User: What surface does this nanobody cover on its target, the FAD assembly factor SdhE from Gammaproteobacteria?

Target: MMASELRWRCRRGMRELDILLEDYLNQHYECASVEEQRAFKKLLALTDPQLYGYLLGKQVPAEKPLQRVVNRIIKAEKTLQ

Starting binder: QVQLQESGGGLVQSGGSLRLSCAASRNSFRIHAVGWYRQAPGNQRELVASINKNGGTAYVDSVKGRFTISRDIAENTVYLQMNSLNPEDTAVYYCKGLFPRGNILVDYWGKGTQVTVSS

The two are predicted to dock like this:
Amino acid sequence: MMASELRWRCRRGMRELDILLEDYLNQHYECASVEEQRAFKKLLALTDPQLYGYLLGKQVPAEKPLQRVVNRIIKAEKTLQ
Amino acid sequence: QVQLQESGGGLVQSGGSLRLSCAASRNSFRIHAVGWYRQAPGNQRELVASINKNGGTAYVDSVKGRFTISRDIAENTVYLQMNSLNPEDTAVYYCKGLFPRGNILVDYWGKGTQVTVSS
């Protein structure tokens, strides 16, 4: 998946969500393991309500790889504060 | 099933303009986002412009200021206005739509439309 397409899929039109996803893409994605990269791409294939629930709500993904990448995204945002 | 139909391609001289259309079938509901891609012979298909469901747009640097993506919600159609065309813009242009199905987004591609810019 090309870098421009990943960035397009990060843009959900919700400011808080867009910031979380684009910050992860800019600062962590390229250095992440192949497994984490695959999980991030799978996360981007979710609809906005589901993604909002995982990243900004208190919902936990059923799949372990998604749980791990969600936690990585949320933790990375806290580090940047 | 979602069907995407591109139109508006053709032959144009350098400096000219074309407007591409990407019409979604009446059965398509709640388009999440649409992207215009192009592919020149021997090259990878590249995203050139995108628009999301709330109207936010993005462009690659090579087309900024020359291309404008827009959406007509009533007609369920996305447009790509291409101005100041040059021969490097010659490609097959495809639209891709992202549509919600349950909790995932599903990709649908149009068939493509040829744009040829003569020098």
């Amino acid at each position: 998946m090309m870098a421009s397409e990943l960035r397009w899929r990060c843009r959900r039109g919700m400011r808080e969500l867009d910031i979380l996803l684009e910050d992860y893409l800019n600062q962590h994605y390229e250095c992440a393991s192949v497994e984490e990269q695959r999980a991030f791409k799978k996360l981007l294939a979710l609809t906005d309500p589901q993604l909002y629930g995982y990243l900004l709500g208190k919902q936990v993904p059923a799949e372990k790889p998604l749980q791990r990448v969600v936690n990585r995204i949320i933790k990375a945002e806290k580090t940047l504060q | 099933q979602v069907q995407l139909q591109e139109s508006g391609g053709g032959l144009v001289q350098s400096g000219g303009s074309l407007r591409l259309s990407c019409a979604a079938s009446r059965n398509s509901f709640r388009i999440h986002a649409v992207g215009w891609y192009r592919q020149a012979p021997g090259n990878q298909r590249e995203l050139v412009a995108s628009i999301n469901k709330n109207g936010g747009t993005a462009y690659v640097d090579s087309v900024k200021g020359r291309f404008t993506i827009s959406r007509d919600i009533a007609e369920n159609t996305v447009y790509l206005q291409m101005n100041s065309l040059n021969p490097e813009d010659t490609a097959v242009y495809y639209c891709k739509g992202l549509f919600p199905r349950g909790n995932i987004l599903v990709d649908y591609w149009g068939k493509g439309t040829q744009v040829t810019v003569s020098s």

Model: It covers a target helix bearing E5, W8 and R9, the following loop, and a second patch from A45 to Q50. Every structure and binding outcome here is computed, not measured. Numbering is sequential along each chain, and "the parent" means the best design so far.

User: Binder N103 hydrogen-bonds to target Q50 and T47's backbone, while I104 grazes target A45 to T47. Does N103S/I104M make a stronger partner?

Model: No, a predicted equivalent, so the parent stays. S103 trades the target Q50 bond for another to T47, and M104 rests against target A45, apparently for no net gain.

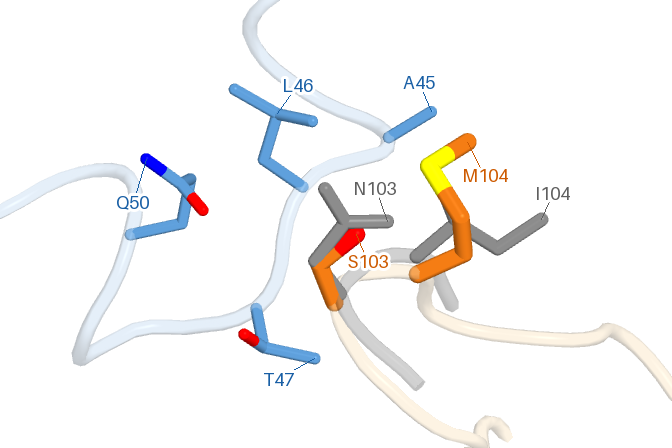
N103S/I104M, with old side chains gray, new ones orange, and target A45, L46, T47 and Q50 blue. The close-ups each come from a single predicted structure, whose polar contacts are dashed; the text counts only contacts that most of the models share.

User: Binder A58 only brushes target R11, as I104 does target A45 to T47. Is A58M/I104L bad news for binding?

Model: No, it is predicted good news and becomes the parent. M58 lies against target W8 and R11, while L104 stays peripheral. Methionine's reach plausibly buries more surface, though neither edit is isolated.

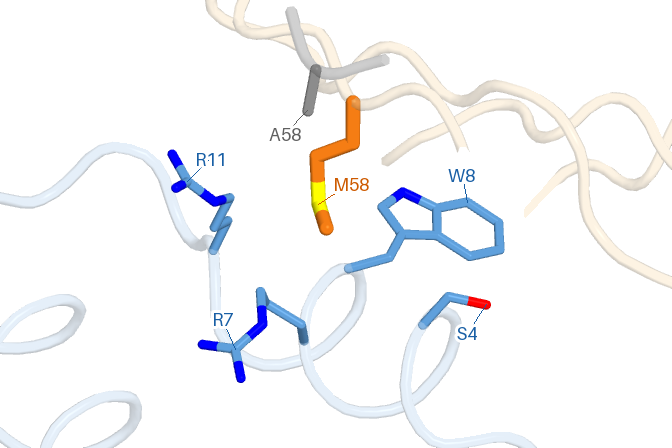
A58M beside target S4, R7, W8 and R11.

User: Binder L98 contacts target W8 and R9; D107 forms a salt bridge with that arginine, near target E5. What is your verdict on L98I/D107Y?

Model: Unfavourable: predicted binding drops sharply, and no reliable complex emerges. Losing the charge pair or reshaping the packing could be responsible.

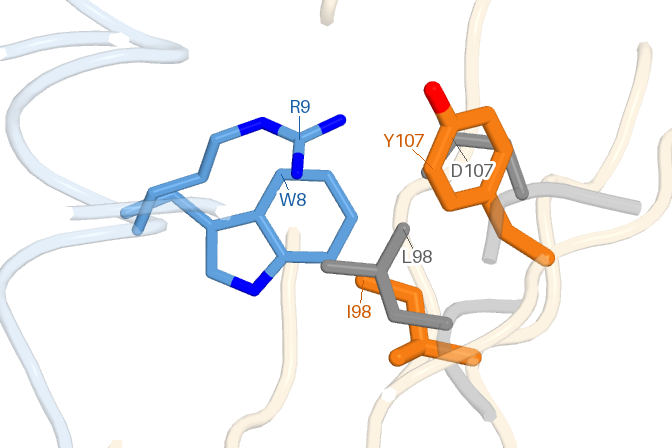
L98I/D107Y overlaid on the earlier pose, with target W8 and R9.

User: Binder G35 grazes target W8; L105 contacts target A45 and T47, bonding to A45's backbone. Does G35S/L105I bind more tightly than the parent?

Model: No, modelled binding is far weaker, with no dependable placement. Serine may crowd the tryptophan, but the pair leaves the cause open.

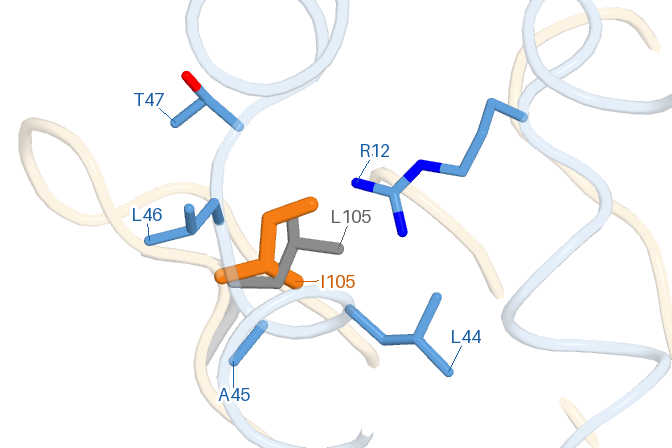
L105I beside target R12 and L44 to T47.

User: Binder H32 lightly touches target R12 and D48, and L104 skims target A45 to T47. Does H32R/L104N make a stronger partner?

Model: No, an equivalent one by prediction, so it is not kept. R32 pairs with target D48 and bonds to R12's backbone, near that residue's positive charge. Binder K53 and N54 lose their links to target D48 and G13, perhaps cancelling the gain. N104 remains peripheral.

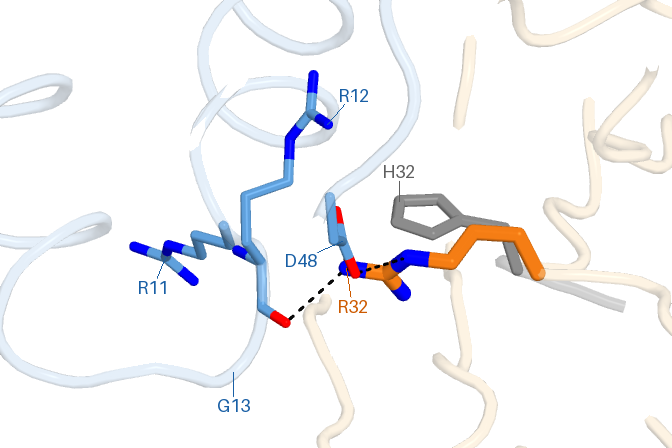
H32R beside target R11, R12, G13 and D48.

User: Given binder L104's faint contact with target A45 to T47, is L104P bad news?

Model: Yes, very bad news in the predictions, which cannot settle on a complex. Proline probably distorts the backbone that its neighbours, binder N103 and L105, use to bond to the target.

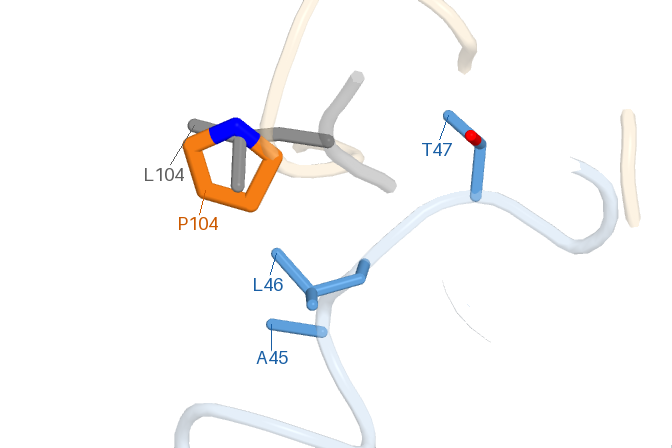
L104P beside target A45, L46 and T47.

User: Binder L98 sits against target W8 and R9; N103 bonds to target T47 and Q50. What verdict does L98M/N103T get?

Model: Favourable: computed binding goes up, making this the parent. M98 keeps both contacts, T103 keeps only the backbone bond to target T47, and binder L105 gains target L46. Flexible methionine or branched threonine may seat the loop better.

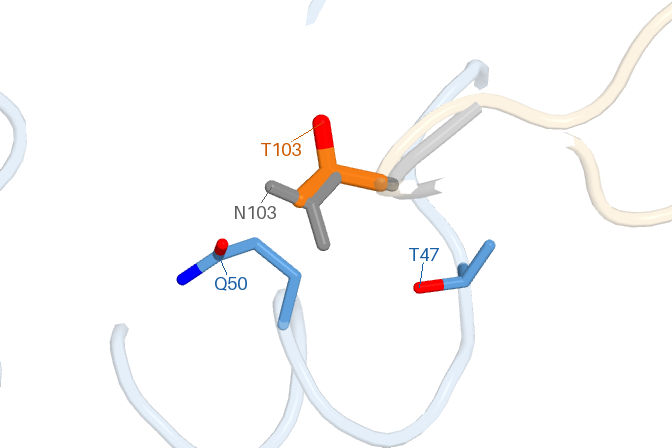
N103T beside target T47 and Q50.

User: Binder A33 nestles against target W8. Does the A33W candidate bind more tightly?

Model: No, predicted binding is much weaker, without a credible arrangement. There is probably no room for a second large ring.

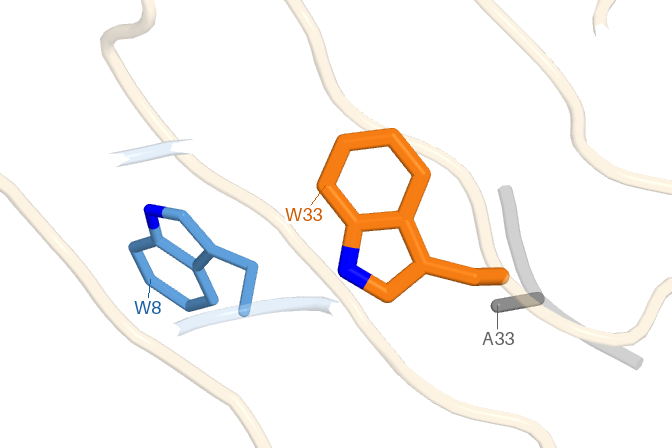
A33W beside target W8.

User: Binder K53 pairs with target D48, and L105 covers target A45 to T47. Does K53I/L105D make a stronger partner?

Model: No, a far weaker one is expected, and its placement is uncertain. Removing a salt bridge and burying a charge could each be costly.

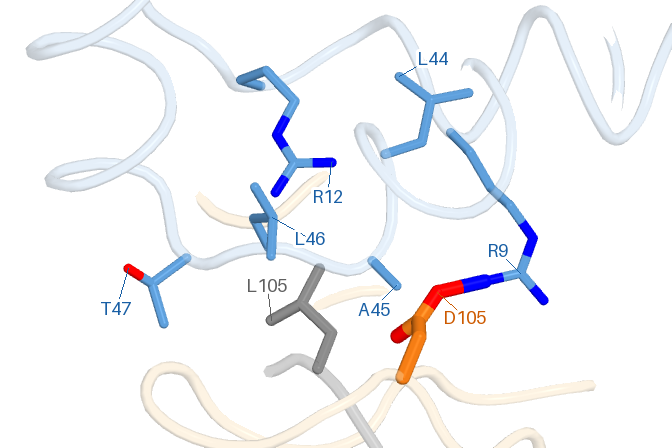
L105D beside target R9, R12 and L44 to T47.

User: Binder S50 touches and hydrogen-bonds to target W8, while D107 pairs with target R9. Is S50K/D107N bad news?

Model: Yes, predicted binding falls steeply, leaving no trustworthy complex. Lysine may crowd the tryptophan, and asparagine cannot balance the arginine's charge.

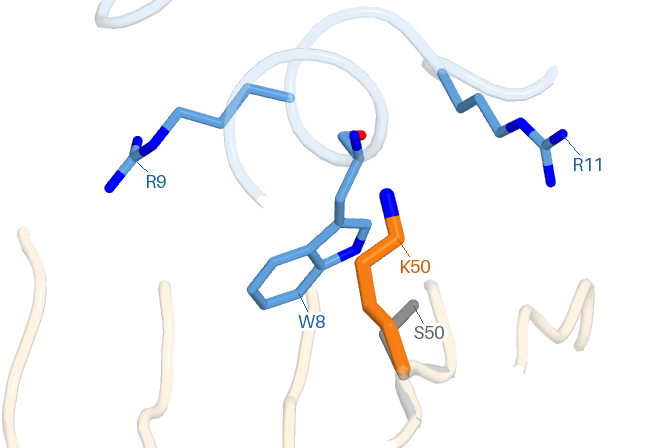
S50K overlaid on the earlier pose, with target W8, R9 and R11.

User: Binder M98 contacts target W8 and R9, and T103 bonds to target T47's backbone. What is the verdict on M98Y/T103W?

Model: Unfavourable: computed binding goes far down, with no convincing fit. Either aromatic side chain may be too bulky.

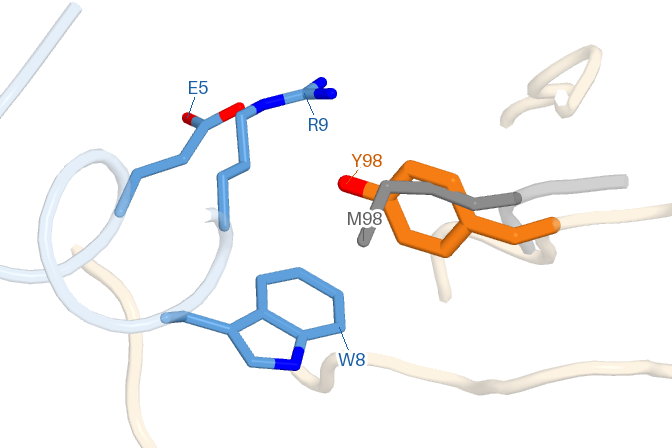
M98Y overlaid on the earlier pose, with target E5, W8 and R9.

User: Binder L105 lies along target A45 to T47, and D107 pairs with target R9. Does L105Q/D107G bind more tightly?

Model: No, modelled binding is much weaker and the geometry unresolved. Lost hydrophobic packing, a lost charge pair or a floppier loop could explain it.

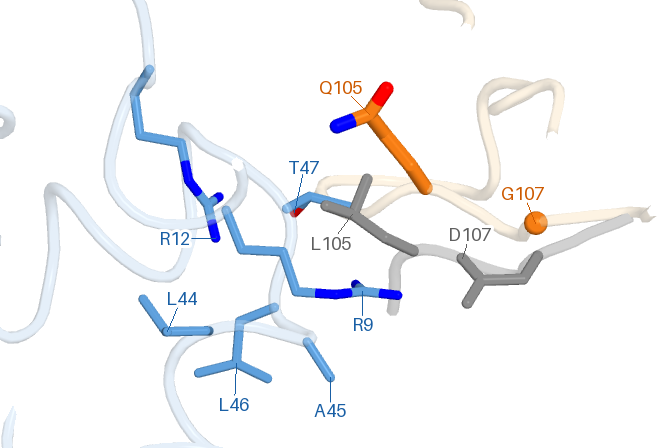
L105Q/D107G overlaid on the earlier pose, with target R9, R12 and L44 to T47.

User: Binder G102 grazes target T47, beside L105's contacts with target A45 to T47. Does G102R/L105I make a stronger partner?

Model: No, a much weaker one is predicted. R102 still hardly meets the target, and I105 keeps its backbone bond but loses packing against target A45. These small changes do not explain so large a drop.

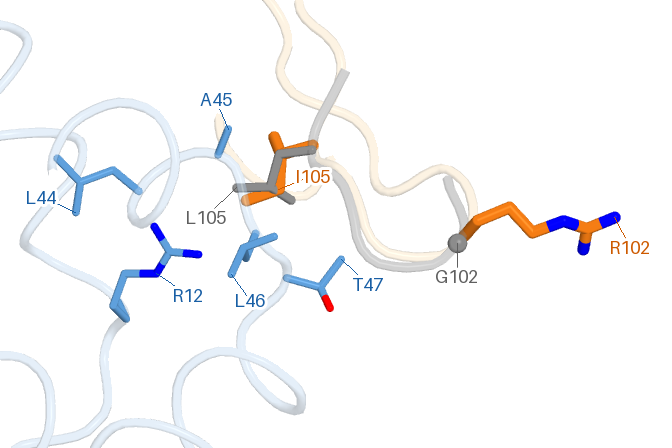
G102R/L105I beside target R12 and L44 to T47.

User: Binder G56 has no consistent target contact. Is G56F bad news?

Model: No, it is good news for predicted binding and becomes the parent. F56 leans on target R11 and makes a backbone hydrogen bond with W8. Binder N52, N54 and L47 gain target W8, R12 and E5 respectively, while binder Y37 loses its contacts and L47 leaves the tryptophan. The ring probably adds useful packing along the arginine, shifting the interface.

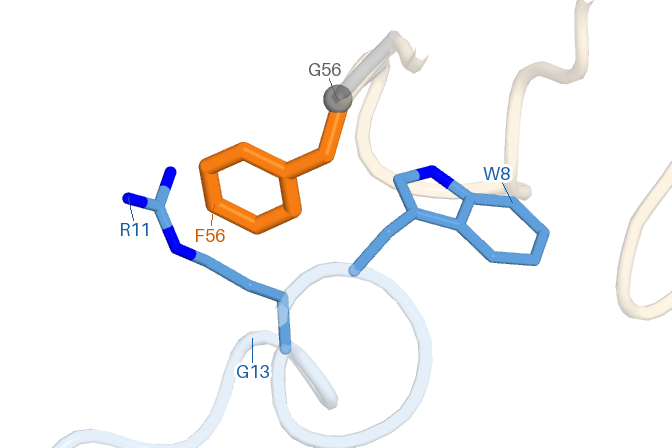
G56F with target W8, R11 and G13, the old binder overlaid on the new pose.

User: Binder A33 rests on target W8, while V34 makes no regular contact. What verdict would you give A33G/V34I?

Model: Unfavourable: expected binding goes down. Both new residues only brush target W8, which loses binder N52 and F56 but regains Y37 and L47. Alanine's methyl may help position the ring, though I34 could contribute.

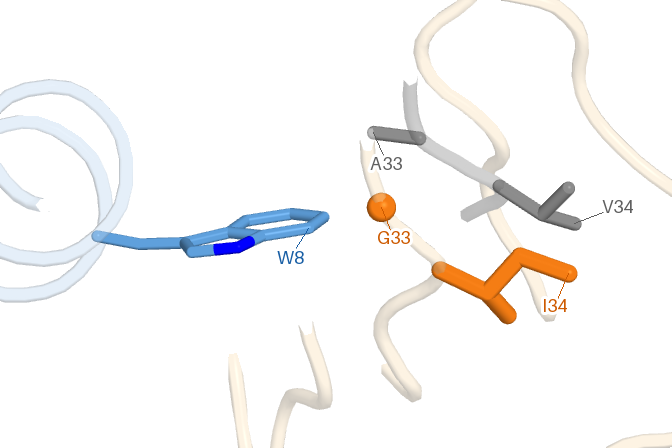
A33G/V34I beside target W8.

User: Binder I51 scarcely meets target W8. Does I51F bind more tightly?

Model: No, computed binding is far weaker. F51 remains marginal, but binder N52 and F56 lose their links to target W8, and target E5 exchanges binder M58 for Y37 and K96. The larger ring may displace CDR2 from within.

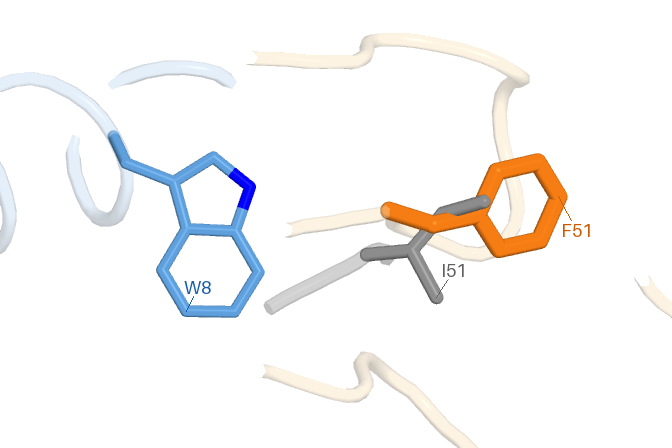
I51F beside target W8.

User: Binder L105 still covers target A45 to T47. Does L105I alone make a stronger partner?

Model: No, a predicted equivalent, so the parent stays. I105 preserves those contacts, and binder H32 gains target R12. This suggests G35S and G102R drove the losses in their pairs, although the parents differed.

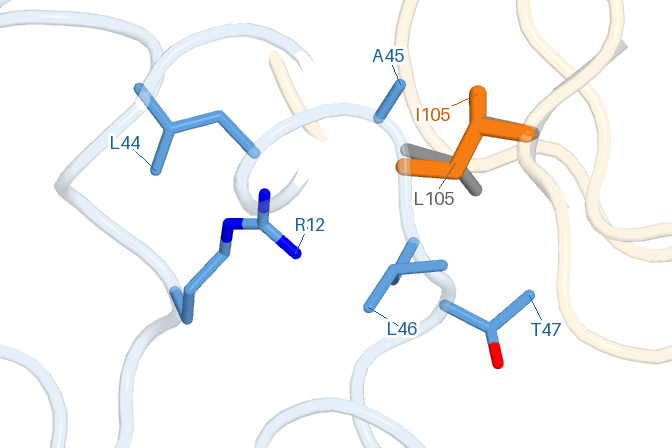
L105I beside target R12 and L44 to T47.

User: Which design is best overall?

Model: The one carrying G56F/A58M/L98M/N103T/I104L, with a confidently modelled interface and far better predicted binding than the start.

Final binder: QVQLQESGGGLVQSGGSLRLSCAASRNSFRIHAVGWYRQAPGNQRELVASINKNGFTMYVDSVKGRFTISRDIAENTVYLQMNSLNPEDTAVYYCKGMFPRGTLLVDYWGKGTQVTVSS

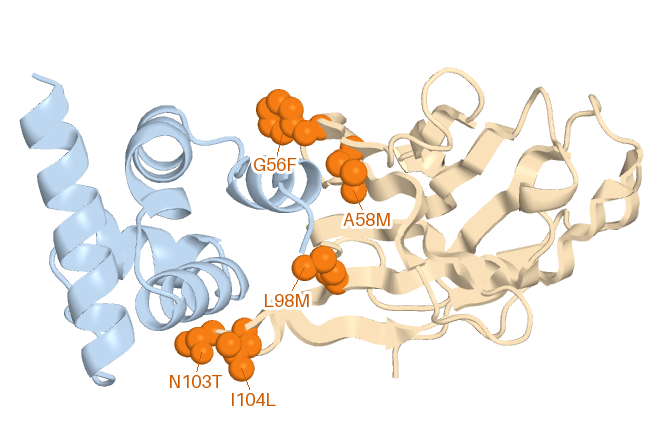
The final complex, target pale blue and binder pale orange, with changed side chains as orange spheres.

User: What does this target want from a binder?

Model: The predictions favour surrounding target W8 with compact binder residues A33, S50 and N52 plus flexible M58, and placing an aromatic at binder 56 against target R11. Binder N54 adds a hydrogen bond to target R12's backbone. On the second patch, they favour positive K53 opposite target D48, backbone bonds from binder 103 and 105 to target T47 and A45, and leucine or isoleucine at 105.

In the binder, they disfavour large rings at 33 and 51, proline at 104, and probably serine at 35 or arginine at 102. Polar residues at 105, aromatics at 98 or 103, lysine at 50 and replacements of D107 also look risky, though that evidence comes only from paired edits.